# A minibinder for the strand edge and helix face of a lipase-like protein

A phenylalanine sat in the middle of the site, on a helix lined with other nonpolar side chains and next to an accessible β-strand edge. It belonged to the target, a fungal lipase-like domain-containing protein from Panagrolaimus, of which the sequence here may represent just one domain.

Target sequence: MRVTGHSLGGSLASIFGTLAIHRKLFDATKVKTITLGQPRTGDENYAKAHDLLHKYSYRVVHRKDPVPHLPPKIPGSDPVFHHRYEIWYNNDMGTFDDYSLCLRADDDSCSNSQIDLQFNDHTHYFWMMPLSEWGNWGCNSTLPH

Starting minibinder, 85 residues long: GPYRGVVVVIEVTDEDELILARKLAVDVAIILAATDPDQDYDITFVINYNGDGDDRTFIVRIYIDPDTIRIYYDDDDDVIVIRFN

Folding the sequences together gives this model.
Amino acid sequence: MRVTGHSLGGSLASIFGTLAIHRKLFDATKVKTITLGQPRTGDENYAKAHDLLHKYSYRVVHRKDPVPHLPPKIPGSDPVFHHRYEIWYNNDMGTFDDYSLCLRADDDSCSNSQIDLQFNDHTHYFWMMPLSEWGNWGCNSTLPH
Amino acid sequence: GPYRGVVVVIEVTDEDELILARKLAVDVAIILAATDPDQDYDITFVINYNGDGDDRTFIVRIYIDPDTIRIYYDDDDDVIVIRFN
Repeated sequence: MRVTGHSLGGSLASIFGTLAIHRKLFDATKVKTITLGQPRTGDENYAKAHDLLHKYSYRVVHRKDPVPHLPPKIPGSDPVFHHRYEIWYNNDMGTFDDYSLCLRADDDSCSNSQIDLQFNDHTHYFWMMPLSEWGNWGCNSTLPH
Repeated sequence: GPYRGVVVVIEVTDEDELILARKLAVDVAIILAATDPDQDYDITFVINYNGDGDDRTFIVRIYIDPDTIRIYYDDDDDVIVIRFN
């Protein structure tokens, strides 16, 4: 089973994959989750549970997309966490463009290092897509297999 | 595009997986309603079946408000309504 979503749909795709494995309806080796511009999803316990259950789960982040940095981690508030792993494309996501694999869920060496956030990076994943068309997307991808 | 609201795309390869994916879509909606009761949701689950060279698409439309979850299957005229009252 493969599960994909953009923005809030990425958060729902994460939850969908986690439930499939946690309820033992799908073997973890048969679940592949890839999300695009996913915001922080759930609390620390969710992130830990996700990371223990999943064998293949990647959050793709395009350049300075602001959505993966929301909700902000504000000291003294109820914290919201990322789960692993980020794939950061600090480029136009062309066919031959490279990505960074980020080993920490909130990795300061990846997209979290960026200051000048750009909403246009949220609406343009993989060079040719307004995300209104990504449901028909199934062609070439530079994402891990 | 062709799909409204928050979109999740699932790809499955056999009929048992298809049945489970359609049920899991509802489970996600129940969890969202329980954890975020003041938030409305408009969700499309797009389930692509790619079993034995037979490619089909199944749609689950879900609307969540403070009072109800409304579930529409594209292969069924009936609506399933879950009420919180």

The structures and the direction of every binding change were computed, and none was confirmed by measurement.

That phenylalanine was target Phe16. The binder's first helix lay against it, while the binder's first strand formed backbone hydrogen bonds with target Arg2 and Thr4. In each trial, a script mutated the incumbent, meaning the best binder so far.

## The paired strand and its neighbouring helix

Trial 1 introduced Val7→Ser/Val9→Lys/Glu11→Met/Glu17→Met. Both valines had touched target Trp134, Glu11 had paired with target Arg2, and Glu17 had rested on target Phe26. The variant came out far behind in the prediction. The backbone bonds survived, but packing on the tryptophan disappeared, suggesting that strand pairing needed support from nonpolar side chains.

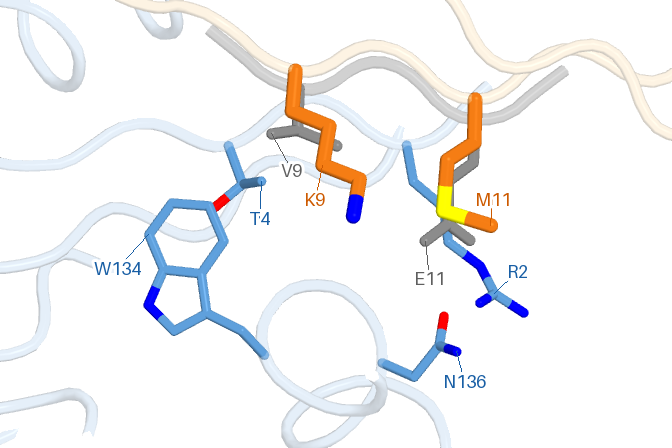
Val9→Lys and Glu11→Met near target Arg2, Thr4 and Trp134, with old side chains gray, new ones orange and target residues blue. Here and below, any dashes link polar atoms that lie close in one sampled model; the discussion ignores those that don't recur across predictions.

Trial 2 made Pro2→Tyr/Val6→Leu/Ile10→Val/Leu24→Met. Pro2 had no lasting partner, Val6 had met target Leu8 and Leu12, and Ile10 target Met1 and Phe16. Leu24 had filled a hollow formed by target Phe16, Leu19, Ala20, Leu25 and Phe26. These mutations were expected to hurt. The replacements kept the same partners, but packing on target Ile15 and Arg23 was lost elsewhere, perhaps because the new shapes nudged the binder's helix.

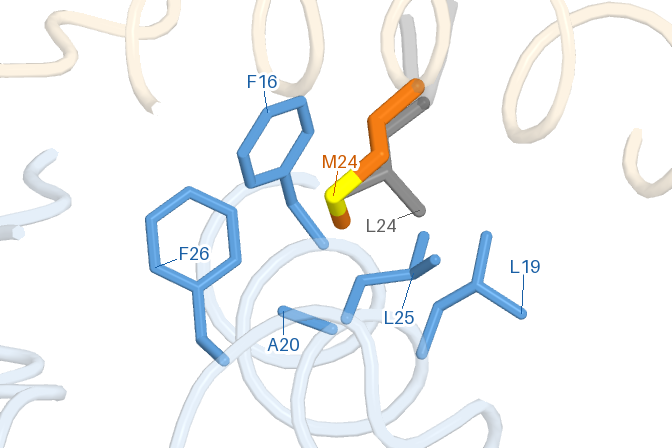
Leu24→Met among target Phe16, Leu19, Ala20, Leu25 and Phe26.

Trial 3 paired Val8→Leu/Val9→Asn, replacing a valine against target Gly9, Leu12 and Ala13 and another against target Trp134. The pair came out behind in the prediction. The leucine traded target Gly9 for Phe16, while the asparagine kept only its backbone bond. Losing nonpolar contact with the tryptophan may have outweighed the leucine's longer reach.

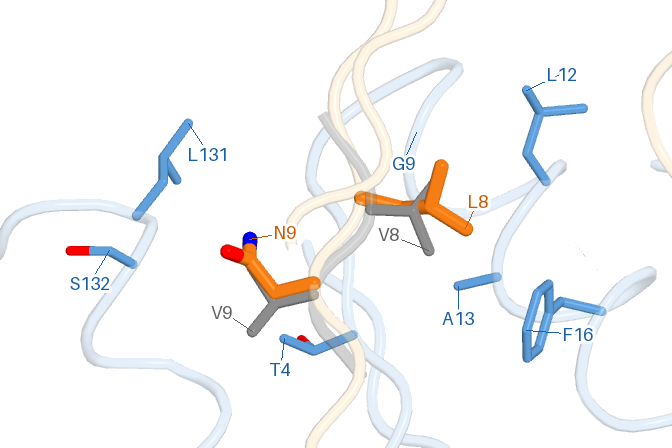
Val8→Leu and Val9→Asn beside target Thr4, Gly9, Leu12, Ala13 and Phe16.

In trial 4, the mutations were Val9→Asn/Glu11→Thr/Ala21→Val/Leu32→Phe. Val9 and Glu11 had paired with the target strand, Ala21 had grazed target Phe16, and Leu32 had touched target Leu12. The prediction put the variant about level with the incumbent, which stayed. Packing by binder position 9 on target Trp134 was lost again, but the new valine reached target Phe16 and Phe26, so gains and losses may have cancelled.

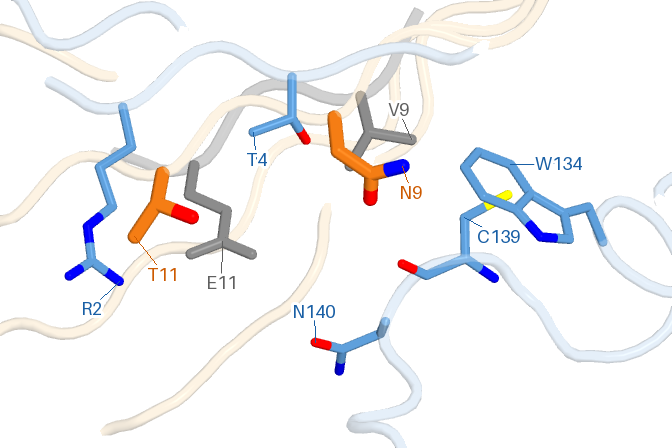
Val9→Asn and Glu11→Thr near target Arg2, Thr4 and Trp134.

Trial 5 combined Val8→Ser/Leu24→Ser/Asp27→Glu/Val28→Trp. Val8 and Leu24 had covered the target helix, Asp27 had formed a salt bridge with target Arg23, and Val28 had touched target Ile15 and Phe16. This set was expected to hurt badly. No reliable bound arrangement emerged. Small polar serines probably removed hydrophobic packing, and the tryptophan may have been too large.

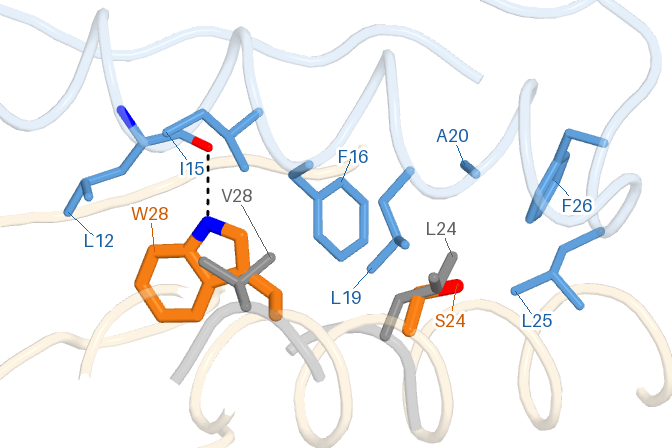
Leu24→Ser and Val28→Trp with target Ile15, Phe16, Leu19 and Phe26.

Trial 6 applied Val9→Phe/Glu11→Thr to the residues hydrogen-bonded to target Thr4 and Arg2. It came out behind in the prediction. Both new side chains packed against those partners, and the phenylalanine still reached target Trp134, so the contacts did not explain the loss.

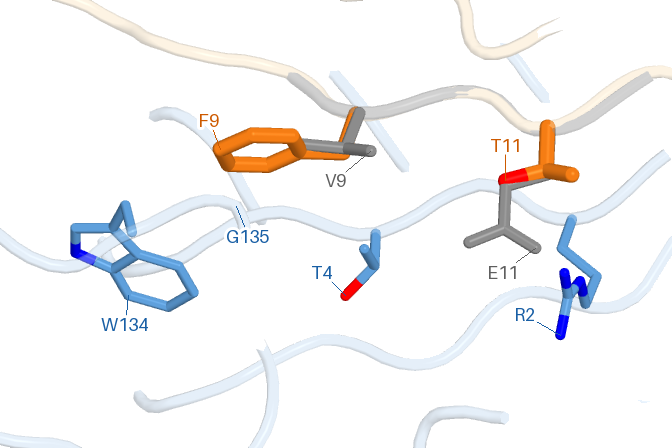
Val9→Phe and Glu11→Thr beside target Arg2, Thr4, Trp134 and Gly135.

Trial 7 brought together Val8→Leu/Val9→Phe/Asp27→Glu/Asp54→Glu. The valines had touched the target's helix and Trp134, Asp27 had engaged target Arg23, and Asp54 had no regular partner. In the prediction, the variant fell far behind. The salt bridge persisted, but the phenylalanine met target Thr4 and Gly135 instead of Trp134, and contacts elsewhere with target Met1 and Ile15 were lost. The combined bulk may have shifted the fit.

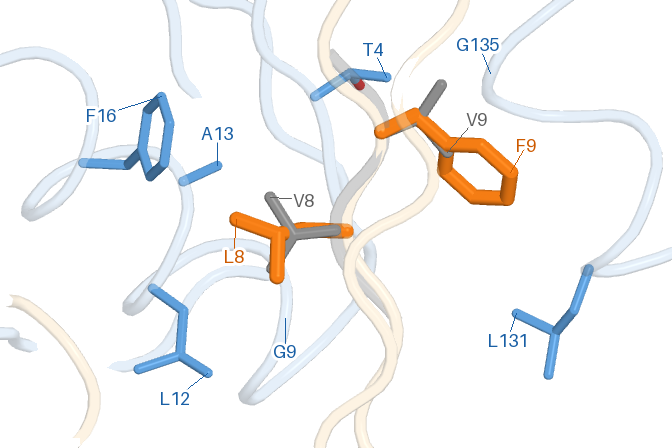
Val9→Phe and Val8→Leu near target Thr4, Leu12, Phe16 and Gly135.

## The hollow beside target Phe16

Trial 8, Glu17→Ala/Leu24→Ala, changed the residue resting on target Phe26 and the leucine in the hollow. It was expected to hurt greatly. Binder Ala17 kept its partner, but Ala24 reached only target Phe16. A methyl group was probably too small to fill the space.

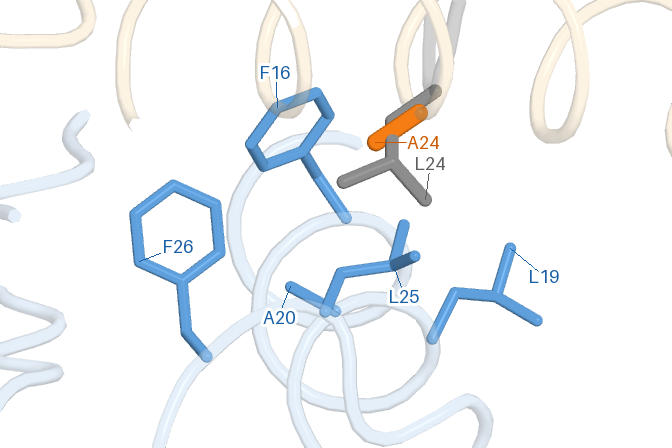
Leu24→Ala among target Phe16, Leu19, Ala20, Leu25 and Phe26.

Trial 9 made Glu17→Asp/Leu24→Glu at the same positions, both originally touching target Phe26. It too came out far behind in the prediction. The aspartate gained a salt bridge with target Lys30, and the glutamate hydrogen-bonded to the backbone of target Ala20 while losing target Leu19 and Phe26. Those polar gains probably could not repay the cost of moving a charge from water into an oily hollow.

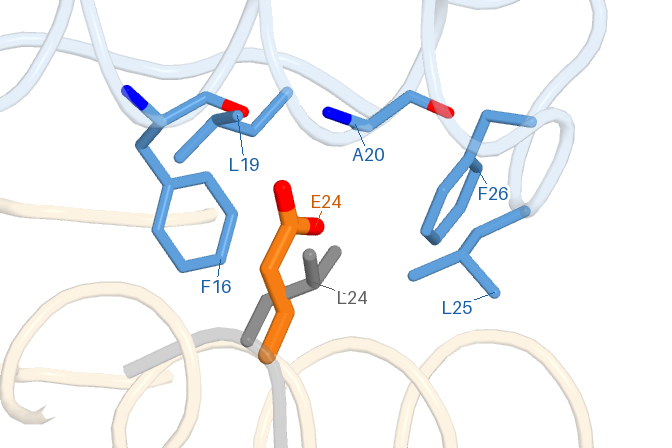
Leu24→Glu with target Phe16, Leu19, Ala20, Leu25 and Phe26.

## Along the target helix

Trial 10 introduced Val8→Leu/Val28→Ser. Val8 had lain against target Gly9, Leu12 and Ala13, and Val28 against target Ile15 and Phe16. The variant came out ahead in the prediction, and both mutations passed into the new incumbent. The leucine reached target Val3, Leu12, Ala13 and Phe16, while the serine stayed against Phe16. Binder Ile31 gained target Ile15, and binder Arg4 and Leu32 gained target Leu8. A smaller residue at 28 may have let the binder settle around the larger leucine, which would fit that leucine's poorer results alongside Val28.

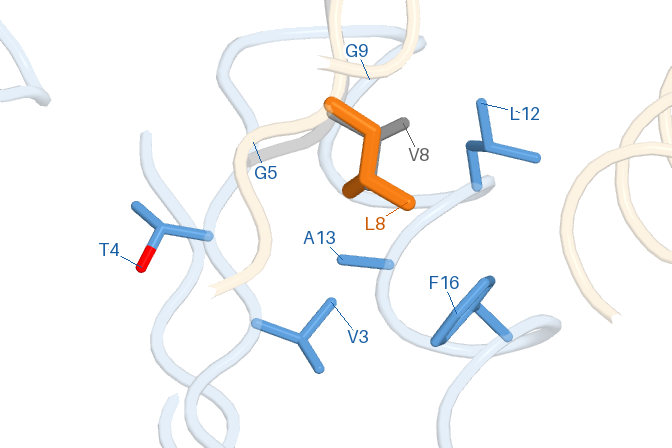
Val8→Leu near target Val3, Gly9, Leu12, Ala13 and Phe16.

Trial 11 tested Leu8→Met/Val12→Ile/Ala21→Thr/Ala25→Glu. Binder Leu8 had spanned the target's strand and helix, Val12 had touched target Met1, and both alanines had brushed target Phe16. The set was expected to hurt severely. The binder could not be placed with confidence. A charge so close to the aromatic ring was one plausible cause.

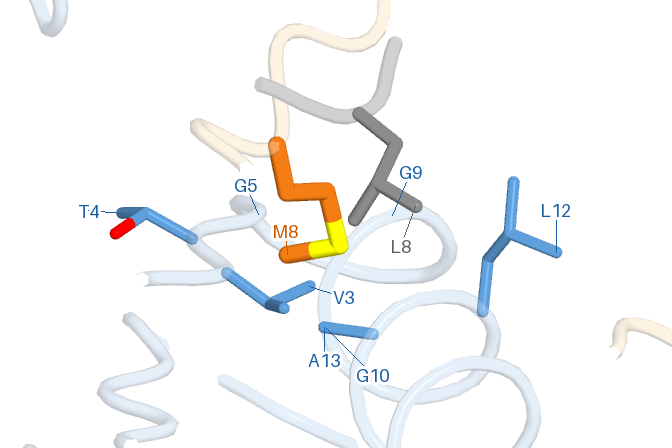
Leu8→Met, overlaid on the earlier design's pose, near target Val3, Gly9, Leu12 and Ala13.

Trial 12 made Val6→Tyr/Leu8→Arg/Leu20→Phe/Leu24→Thr. The first two residues had shared target Leu12, and the other two target Leu25 and Phe26. The prediction left this variant far behind. It had no dependable bound structure, possibly because a charged arginine and bulky rings disrupted a close nonpolar fit.

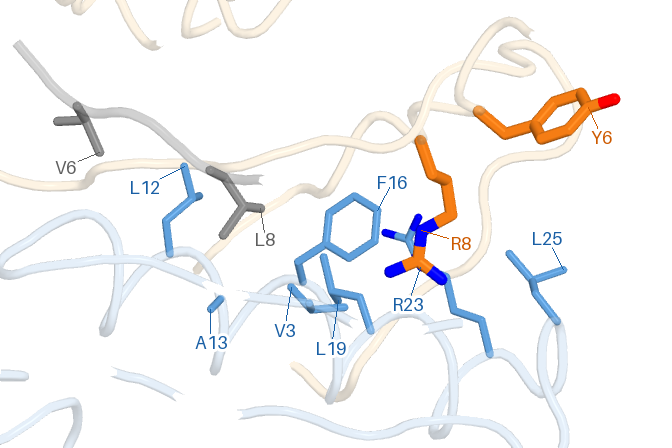
Leu8→Arg and Val6→Tyr, overlaid on the earlier design's pose, with target Val3, Leu12, Ala13 and Phe16.

In trial 13, Asp27→Leu/Ser28→Leu replaced the partner of target Arg23 and the serine against target Phe16. The pair was expected to hurt substantially. Binder Leu27 lost the salt bridge and only skimmed the arginine. Leu28 added target Leu19, but binder Ile31 lost target Ile15. Either the missing charge pair or crowding could have been responsible.

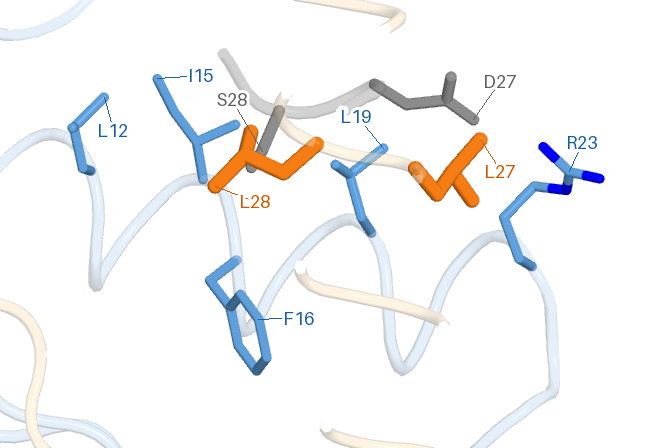
Ser28→Leu and Asp27→Leu beside target Ile15, Phe16, Leu19 and Arg23.

Trial 14 combined Glu11→Thr/Thr13→Asp/Leu32→Phe/Thr35→Met. Glu11 had paired with target Arg2, Leu32 had touched target Leu8, Leu12 and Ile15, and neither original threonine had a consistent partner. The set was expected to help, and all four mutations were carried forward. Binder Phe32 added target Ser11, Met35 reached target Thr41, Thr11 leaned on target Arg2, and Asp13 grazed target Met1. Binder Val7 also gained target Lys-free nonpolar contact with Leu131, although binder Leu8 lost target Val3 and Phe16. Wider coverage at the interface's edge was a likely benefit, but no single mutation could be credited.

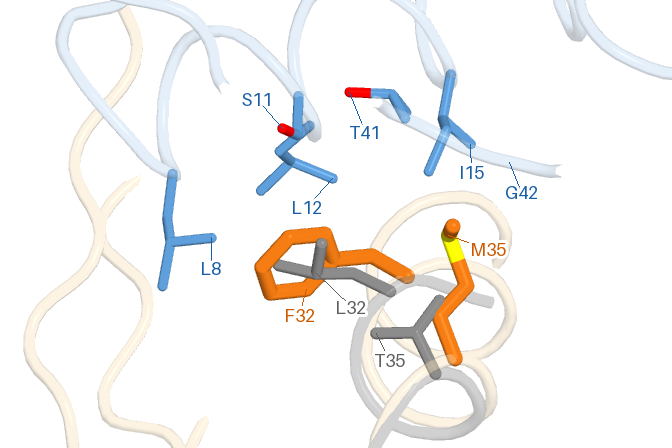
Leu32→Phe and Thr35→Met near target Leu8, Ser11, Leu12, Ile15 and Thr41.

## The binder's sheet and target Leu131

Trial 15 introduced Val6→Ile/Val9→Ile/Phe32→Leu/Phe45→Leu. Val6 and both phenylalanines had touched target Leu12, Phe45 also target Phe16, and Val9 target Leu131 and Trp134. The variant came out behind in the prediction. Binder Ile6 lost target Leu12, Ile9 lost target Leu131, Leu32 covered less of the helix, and Leu45 made no sustained contact. Shrinking the aromatic side chains may have left gaps.

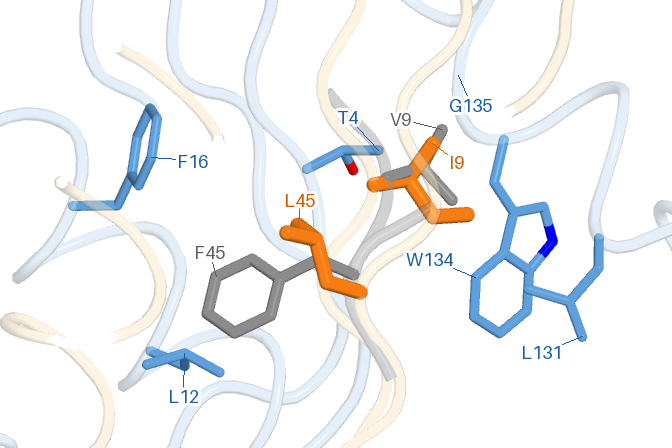
Val9→Ile and Phe45→Leu with target Thr4, Leu12, Phe16, Leu131 and Trp134.

Trial 16 made Val7→Leu/Ser28→Lys, at residues touching target Leu131 and Phe16 respectively. These were expected to hurt heavily. The bound arrangement became uncertain. A long, charged lysine probably suited the nonpolar helix face poorly, though the leucine may have contributed.

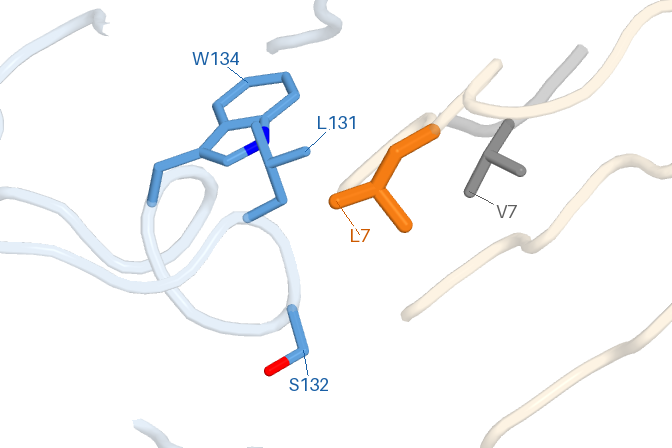
Val7→Leu beside target Leu131, Ser132 and Trp134.

Trial 17 tested Arg4→Leu/Val7→Ser, where Arg4 had rested on target Leu8 and Val7 on target Leu131. The prediction was roughly a tie, so the incumbent stayed. Both replacements made only glancing contact, suggesting that these positions contributed little in this design.

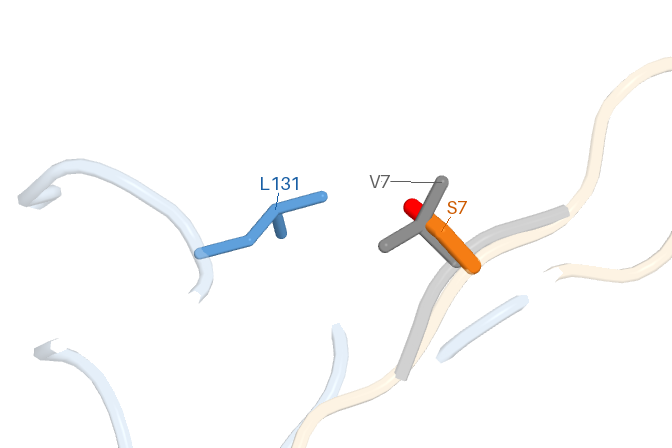
Val7→Ser next to target Leu131.

## The whole interface

The best design was the one from trial 14, carrying Val8→Leu/Glu11→Thr/Thr13→Asp/Val28→Ser/Leu32→Phe/Thr35→Met. It came out far ahead of the start in the prediction, with a confidently modelled interface.

Final sequence: GPYRGVVLVITVDDEDELILARKLAVDSAIIFAAMDPDQDYDITFVINYNGDGDDRTFIVRIYIDPDTIRIYYDDDDDVIVIRFN

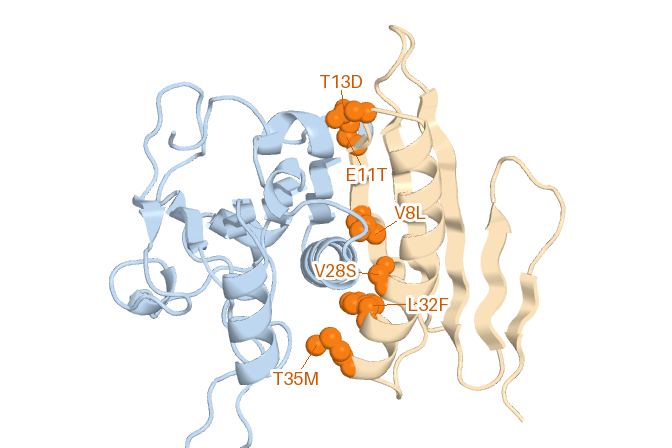
The final complex, with the target pale blue, the binder pale orange and side chains that differ from the start as orange spheres.

The predictions favored a binder that paired its backbone at positions 9 and 11 with target Thr4 and Arg2 while covering the target helix with well-fitted nonpolar side chains. Binder Leu24 filled the hollow beside target Phe16, supported by binder Val6, Leu8, Ile10, Leu20, Ile31 and Phe45. The preferred combination also had valine at 9, aspartate at 27 opposite target Arg23, a small residue at 28, and phenylalanine and methionine at 32 and 35 extending the contact.

Because every trial changed several residues, these preferences remained inferences. On that basis, the predictions argued against small or polar residues at binder position 24, bulk at 28, charges facing the nonpolar helix surface, and giving up the salt bridge. They favored side chains that matched the local space and polarity over those that merely added contacts.